Q: A phenylalanine sits on a strand at this site, near a helix rich in lysine and arginine. The site belongs to a bacterial transcriptional regulator of the Rrf2 family, and its partner is a helical minibinder of 66 residues.

The target sequence is: MDTKFSSAIHTLILISEAEVPMSSEQIAGSVGTNASYIRKLTTRLSKAEIIEGRRGVSGFTLKKKPSEITLLDIYKAVMEVNEIHIFDIHQNSNDMCVVGQNIKPVLSGMFKEMEEQVEMQLKAMTLENCMDIMKNNIKPGKNRRK

The starting binder is: HRRRRTRREIKEFADFVEEVVDEVERRGPPNADEIADLLYDIYWAFANNDDEDLEALERRLARLLA

Folding the sequences together gives this model.
Amino acid sequence: MDTKFSSAIHTLILISEAEVPMSSEQIAGSVGTNASYIRKLTTRLSKAEIIEGRRGVSGFTLKKKPSEITLLDIYKAVMEVNEIHIFDIHQNSNDMCVVGQNIKPVLSGMFKEMEEQVEMQLKAMTLENCMDIMKNNIKPGKNRRK
Amino acid sequence: HRRRRTRREIKEFADFVEEVVDEVERRGPPNADEIADLLYDIYWAFANNDDEDLEALERRLARLLA
């Protein structure tokens, strides 16, 4: 499973919550990766019109409110896909066998239905939802010292 | 000299820059990180219609690759 999606969400939360714009180097430090990897992610997010930024002036800003950025938008942007694709189907089935003749349409239909359900869930979840969950986990007065 | 870029032009240039960065990283020259950083700076200058910065960055890239 690729980590571009999770790293992109981490990056966008940092961008959204930053009081002072963060550089790619600062974002990379928090994510635990190198700056070049973050620059790839932010370029893809810029291409998808999720963020904007400029060279020489540190930092990025969101082009939309966190409530308007779905997890599906983020996934498509950084994975560079138009559709969710999770399962591949083997291509060299024996067409002299009844099972081999029929397996591809059976699996194709089943896999597409599952992928559509994942797409629906990603579309229903937003960057704001992620940020709200994080805020609830960090709440002041919660005794982490225990 | 260049007119304002369309969204399509910016998206196509982003694809081109990433392809070149991927190739630079695959070949692994000693200065790969410097080349990649410059290529991403070029993307942002292009996307922001900052033609003077873009021209300067392109000259730096040409010198670095010489």

How should I read the comparisons?

A: All structures and shifts in binding here come from prediction, with no measurement behind them. Mutations are always in the binder, and each mutant is compared with the baseline, the best design up to that point.

Q: What does E25R in helix 1 do?

A: Computed binding goes down. Arginine keeps the hydrogen bond that glutamate makes to target S36, but binder D22 loses its salt bridge to target K40. A positive charge may be unwelcome so near that lysine.

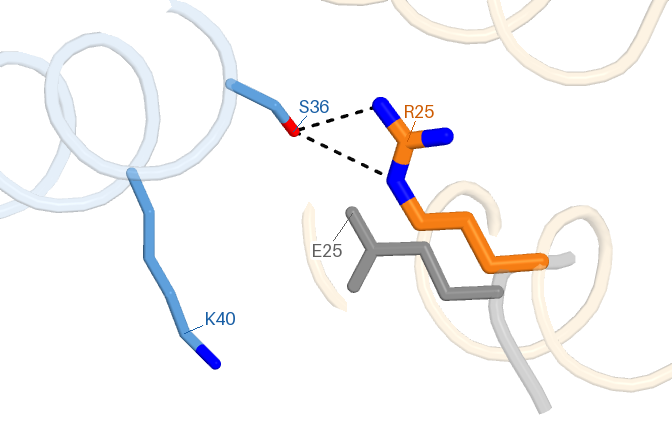
E25R, with the old side chain in gray, the new one in orange, and target S36 and K40 in blue. Here and below, any dashes link polar atoms that lie close in one sampled model; only those that persist from model to model count as bonds in the text.

Q: And E18D, in the same helix?

A: It is predicted to impair binding. Aspartate preserves the salt bridge to target R44 but gives up glutamate's packing against target K40. Binder E25 gains a salt bridge to that lysine, apparently too little to make up for the shorter side chain.

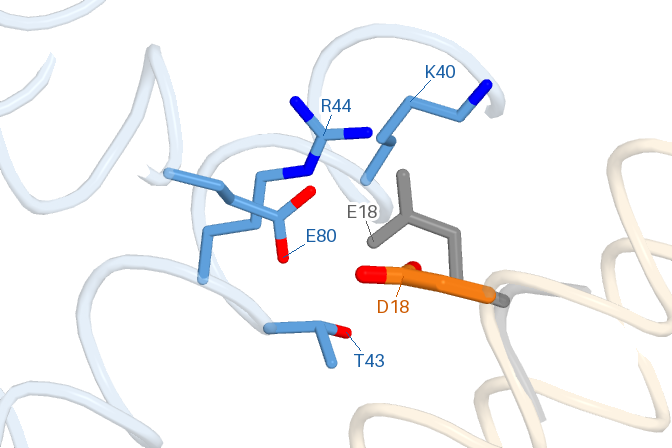
E18D beside target K40, T43, R44 and E80.

Q: What about R7Y together with W44Q?

A: Computed binding drops sharply, and the mutant has no reliable placement on the target. In the baseline, binder R7 in helix 1 forms a salt bridge with target E49, while binder W44 in helix 2 lies against target T42, S46, E52, G53 and F60. Losing the charge pair, the broad ring or both could be responsible.

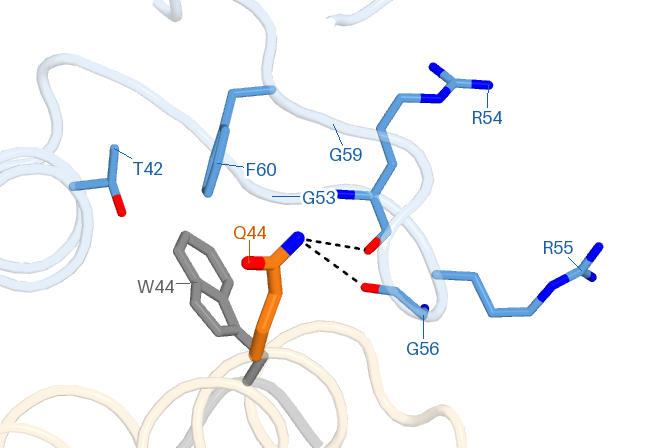
W44Q with target residues including T42, G53, R55 and F60.

Q: How does Y43E fare on its own?

A: It is predicted to impair binding severely. This helix 2 tyrosine rests against target T43 and S46 and hydrogen bonds to the serine. With glutamate, no convincing complex emerges, which suggests that a negative charge cannot replace the ring, even on a basic target.

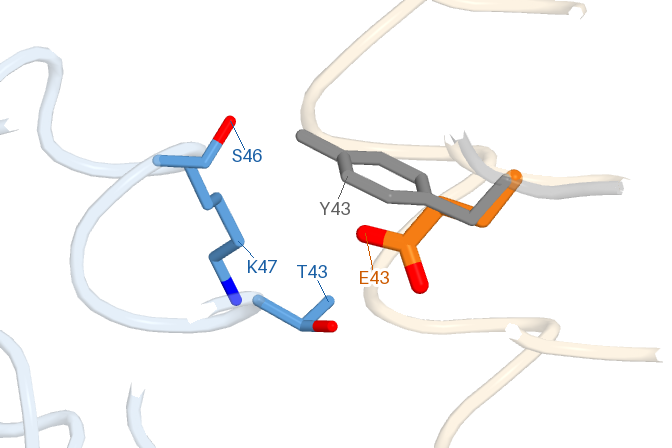
Y43E laid onto the baseline's pose, near target T43, S46 and K47.

Q: Suppose R7Y, Y43L and D53E are combined?

A: Computed binding falls a long way, leaving the binder's position uncertain. The original residues supply a salt bridge to target E49, a hydrogen bond to target S46 and, from helix 3, a salt bridge to target R55. Leucine cannot make that hydrogen bond, but its share of the damage cannot be separated out.

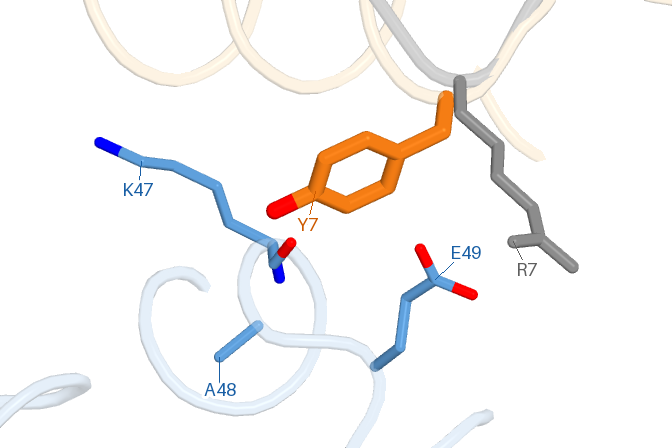
R7Y near target K47, A48 and E49.

Q: What happens with E18Q and Y40I?

A: The pair is predicted to impair binding greatly, with no dependable docking. Binder E18 normally pairs with target R44, and binder Y40 in helix 2 spreads across target R39, K40 and T43. Glutamine removes the charge and isoleucine the flat ring, so either could matter.

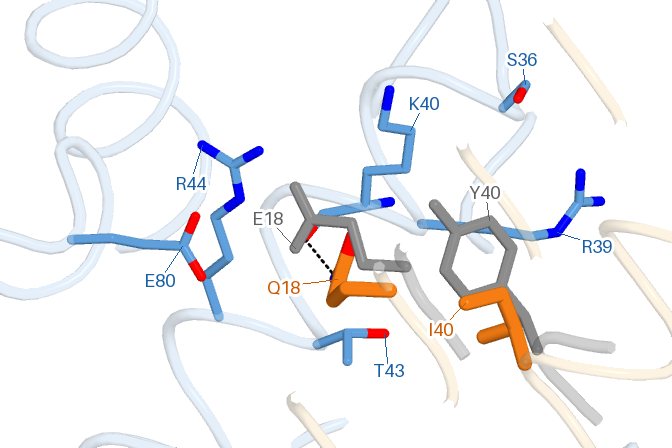
Y40I and E18Q with target residues including R39, K40, T43 and R44.

Q: And E12A with A14G, both in helix 1?

A: Computed binding goes up, and this mutant becomes the baseline. Binder position 12 has no lasting contact before or after. Binder A14 packs against target K47, whereas glycine only grazes it, yet that lysine gains a salt bridge from binder E18 and packing from binder Y43. Meanwhile E18 stops packing against target K40. Removing the methyl group may give K47 room to settle, though neither mutation is tested alone.

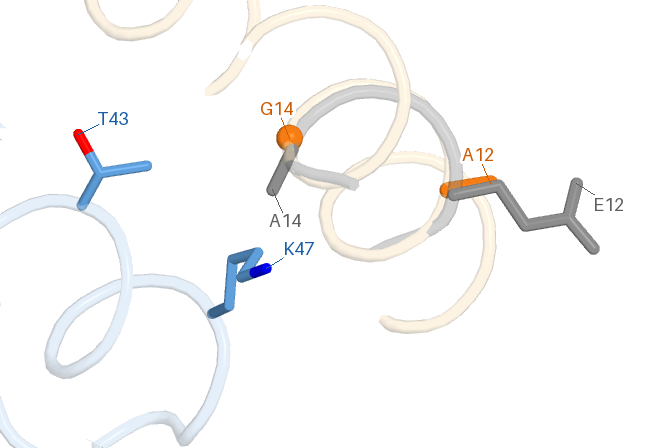
A14G and E12A, shown with target T43 and K47.

Q: From there, what do D22E, Y40E and A47H do?

A: They send computed binding steeply down, and no trustworthy arrangement remains. In the baseline, binder D22 pairs with target K40, binder Y40 covers target R39, K40 and T43, and binder A47 has no steady partner. Losing the ring is a plausible cause, but the longer acid or the added histidine could contribute.

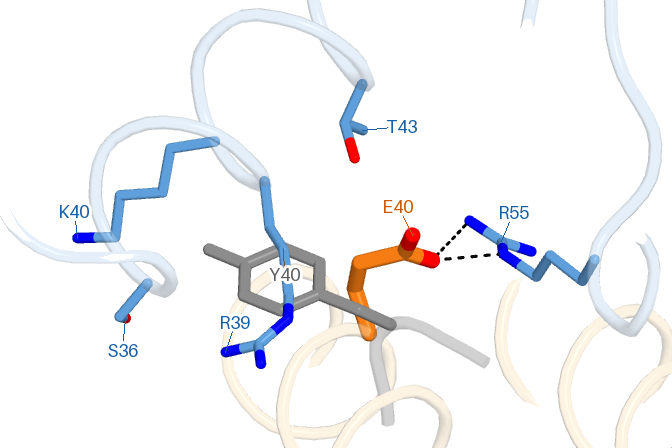
Y40E among target S36, R39, K40, T43 and R55.

Q: What about N49Q, in the loop after helix 2?

A: It is predicted to improve binding and is carried forward. Asparagine has no consistent contact, while glutamine makes a hydrogen bond with target R55 that involves the backbone. Binder N48 also gains packing against target G53. In exchange, binder D41 loses its packing and salt bridge with target R55, and binder Y43 its packing with target K47. The gain probably reflects a better seated loop.

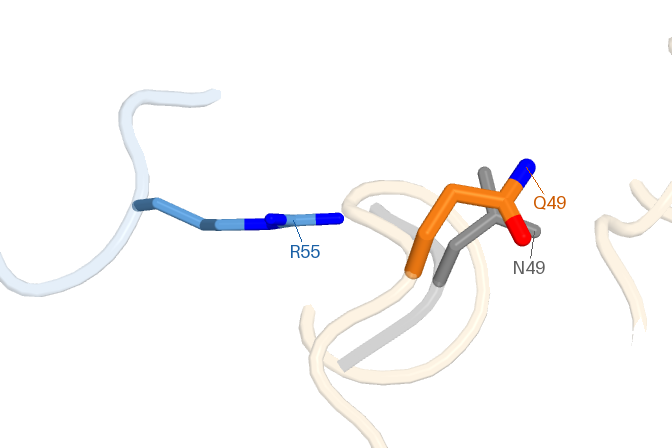
N49Q next to target R55.

Q: How do Y43Q and N48T work out?

A: Computed binding goes far down, and the binder cannot be placed with confidence. The mutations replace the ring lying on target T43 and S46 and the asparagine that meets target G53 and R55. The result agrees with the sensitivity seen for Y43E, although N48T may add to it.

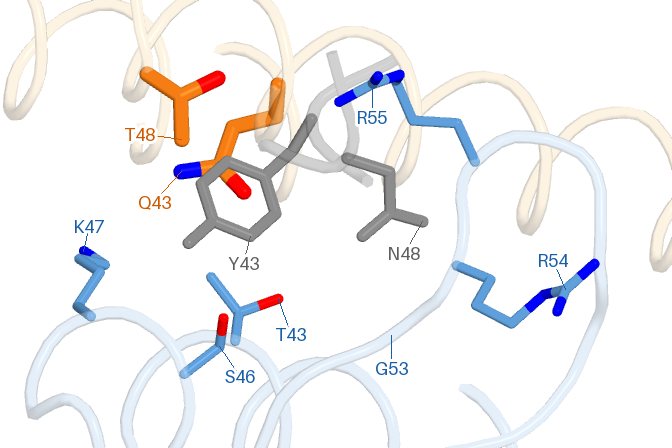
Y43Q and N48T with target residues including T43, S46, G53 and R55.

Q: And K11R, W44F and Q49N together?

A: Computed binding is about unchanged, so the baseline stays. Where binder K11 in helix 1 only brushes target K47, arginine hydrogen bonds to its backbone, and binder Y43 regains packing there. Phenylalanine keeps tryptophan's contacts with target T42, S46, G53 and F60, adding T43 but losing I51 and E52. Q49N surrenders the hydrogen bond to target R55. Gains and losses may cancel, and a smaller aromatic ring seems tolerable in this company.

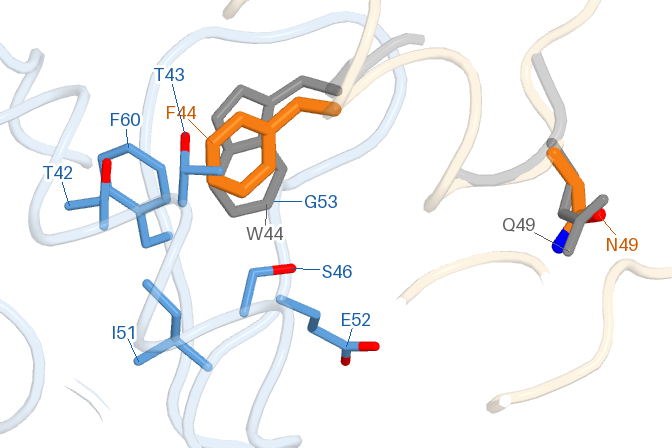
W44F and Q49N with target residues including T42, S46, I51, G53 and F60.

Q: What of G14H with W44L?

A: They are predicted to impair binding heavily, with no clear bound arrangement. Histidine adds bulk where glycine lies close to target K47, and leucine removes the aromatic face spanning target T42 through to F60. Crowding and lost packing are both reasonable explanations.

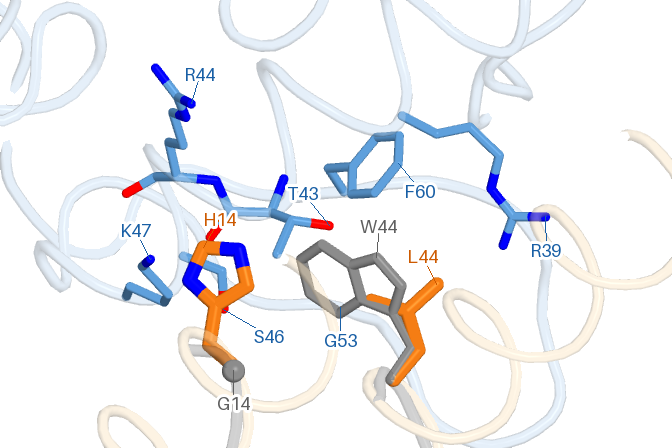
W44L and G14H laid onto the baseline's pose, with target residues including S46, K47, G53 and F60.

Q: What does K11D do by itself?

A: Computed binding goes down drastically, and the model finds no reliable complex. The lysine makes only glancing contact with target K47, and an acid might seem a natural partner there, so the contacts do not explain this result.

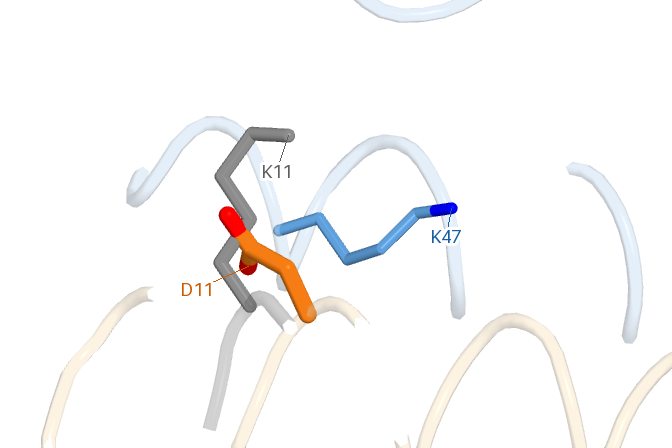
K11D beside target K47.

Q: And the combination of D15Q, D22E and D50E?

A: It is predicted to impair binding markedly. Binder position 15 trades a salt bridge with target K47 for a hydrogen bond. Binder position 22 switches its salt bridge from target K40 to R44, coming near the like charge of target E80. In the loop, binder E50 hydrogen bonds to the backbone of target G56, which aspartate only skims.

Other contacts shift too: binder E25 picks up target K40, and binder R7 loses packing with target E49. The new contacts apparently fail to replace the original charge pairs.

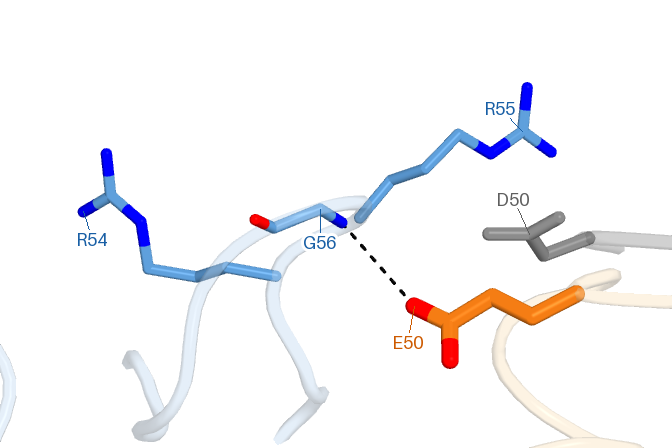
D50E near target R54, R55 and G56.

Q: How about K11I, D37A and F46V?

A: Computed binding goes up, and all three enter the baseline. Isoleucine packs against target K47, which lysine hardly reaches. In helix 2, D37A gives up a backbone hydrogen bond with target R39, and binder position 46 has no steady contact either way. Binder E18 moves its packing from target T43 to K40, binder E25 regains its hydrogen bond to target S36, and binder N48 loosens from target G53. A nonpolar neighbor may suit the hydrocarbon stem of K47, but no mutant isolates that effect.

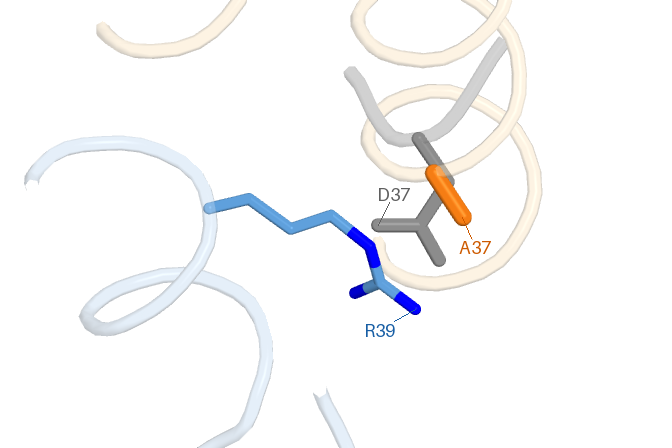
D37A beside target R39.

Q: What follows from A36M, N48H and D50E?

A: Computed binding goes down by a large margin. Binder position 36 just grazes target S36 as either residue. Histidine packs against target G53 and R54 and hydrogen bonds to the G53 backbone, a closer fit than asparagine's. However, D50E loses aspartate's packing against target R55, and binder E25 loses its bond to target S36. Those losses may outweigh the gain, though the contacts do not clearly account for so large a drop.

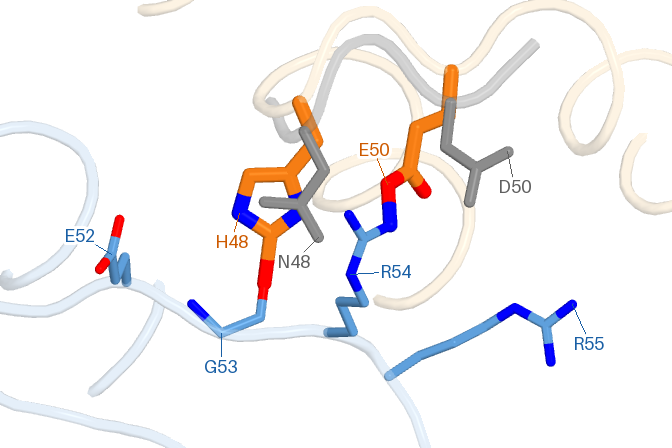
N48H and D50E with target E52, G53, R54 and R55.

Q: And I11M with Y40R?

A: This mutant is predicted to impair binding severely and has no well-defined position. Methionine replaces the isoleucine resting on target K47. Arginine replaces the ring lying across target R39 and K40, putting a positive charge beside two others. Repulsion seems likely, although I11M may share the blame.

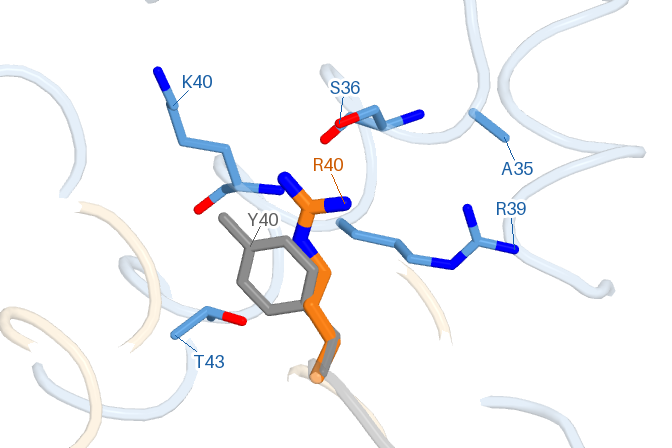
Y40R laid onto the baseline's pose, with target residues including S36, R39, K40 and T43.

Q: What do G14L and D50S give?

A: Computed binding plunges, with no credible docked structure. Glycine sits in light contact with target T43 and K47, where leucine may not fit, and serine replaces the aspartate packed against target R55. Crowding would agree with the G14H mutant, but both carry a second mutation.

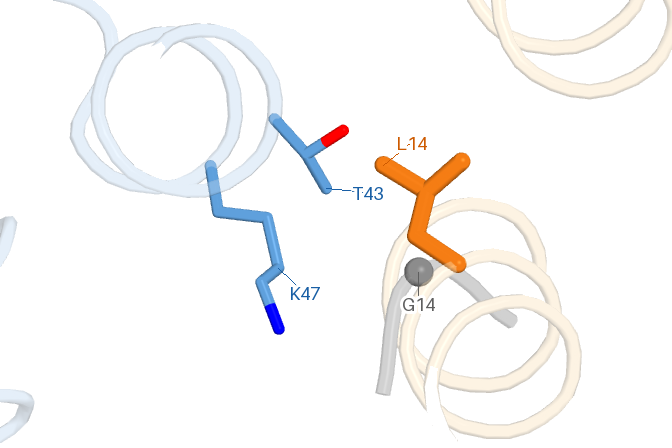
G14L near target T43 and K47.

Q: Which design comes out best overall?

A: The one carrying K11I, E12A, A14G, D37A, F46V and N49Q. Its computed binding is far above that of the starting binder, and its interface is predicted with confidence.

Its sequence is: HRRRRTRREIIAFGDFVEEVVDEVERRGPPNADEIAALLYDIYWAVANQDDEDLEALERRLARLLA

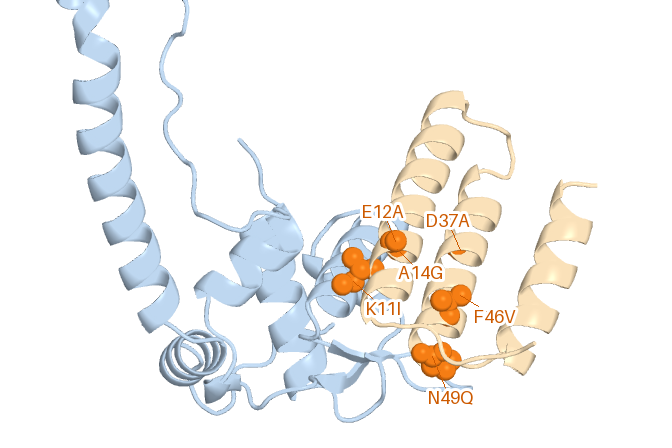
The whole final complex, with the target in pale blue, the binder in pale orange and the side chains that differ from the start as orange spheres.

Q: So what does this target want from a binder?

A: The predictions favor an aromatic face on helix 2: binder Y40 across target R39, K40 and T43, binder Y43 on target T43, S46 and K47, and binder W44 reaching from target T42 and S46 to I51, E52, G53 and F60. Phenylalanine at binder position 44 appears tolerable in combination, but every mutant that makes one of these three positions nonaromatic fares far worse.

Along helix 1, they favor matched charges of suitable length, with binder R7, D15, E18 and D22 pairing with target E49, K47, R44 and K40 respectively, and binder E25 hydrogen bonding to target S36. Near target K47, the preferred binder has a nonpolar I11 and a tiny G14, each adopted alongside other mutations. In the binder's loop, Q49 is favored, and D50 rests against target R55.

They argue against an acid at binder position 11 or 43, a shorter acid at 18 and arginine at 25. On the weaker evidence of combined mutations, they also discourage bulk at 14, either charge at 40 and longer acids at 22 and 50.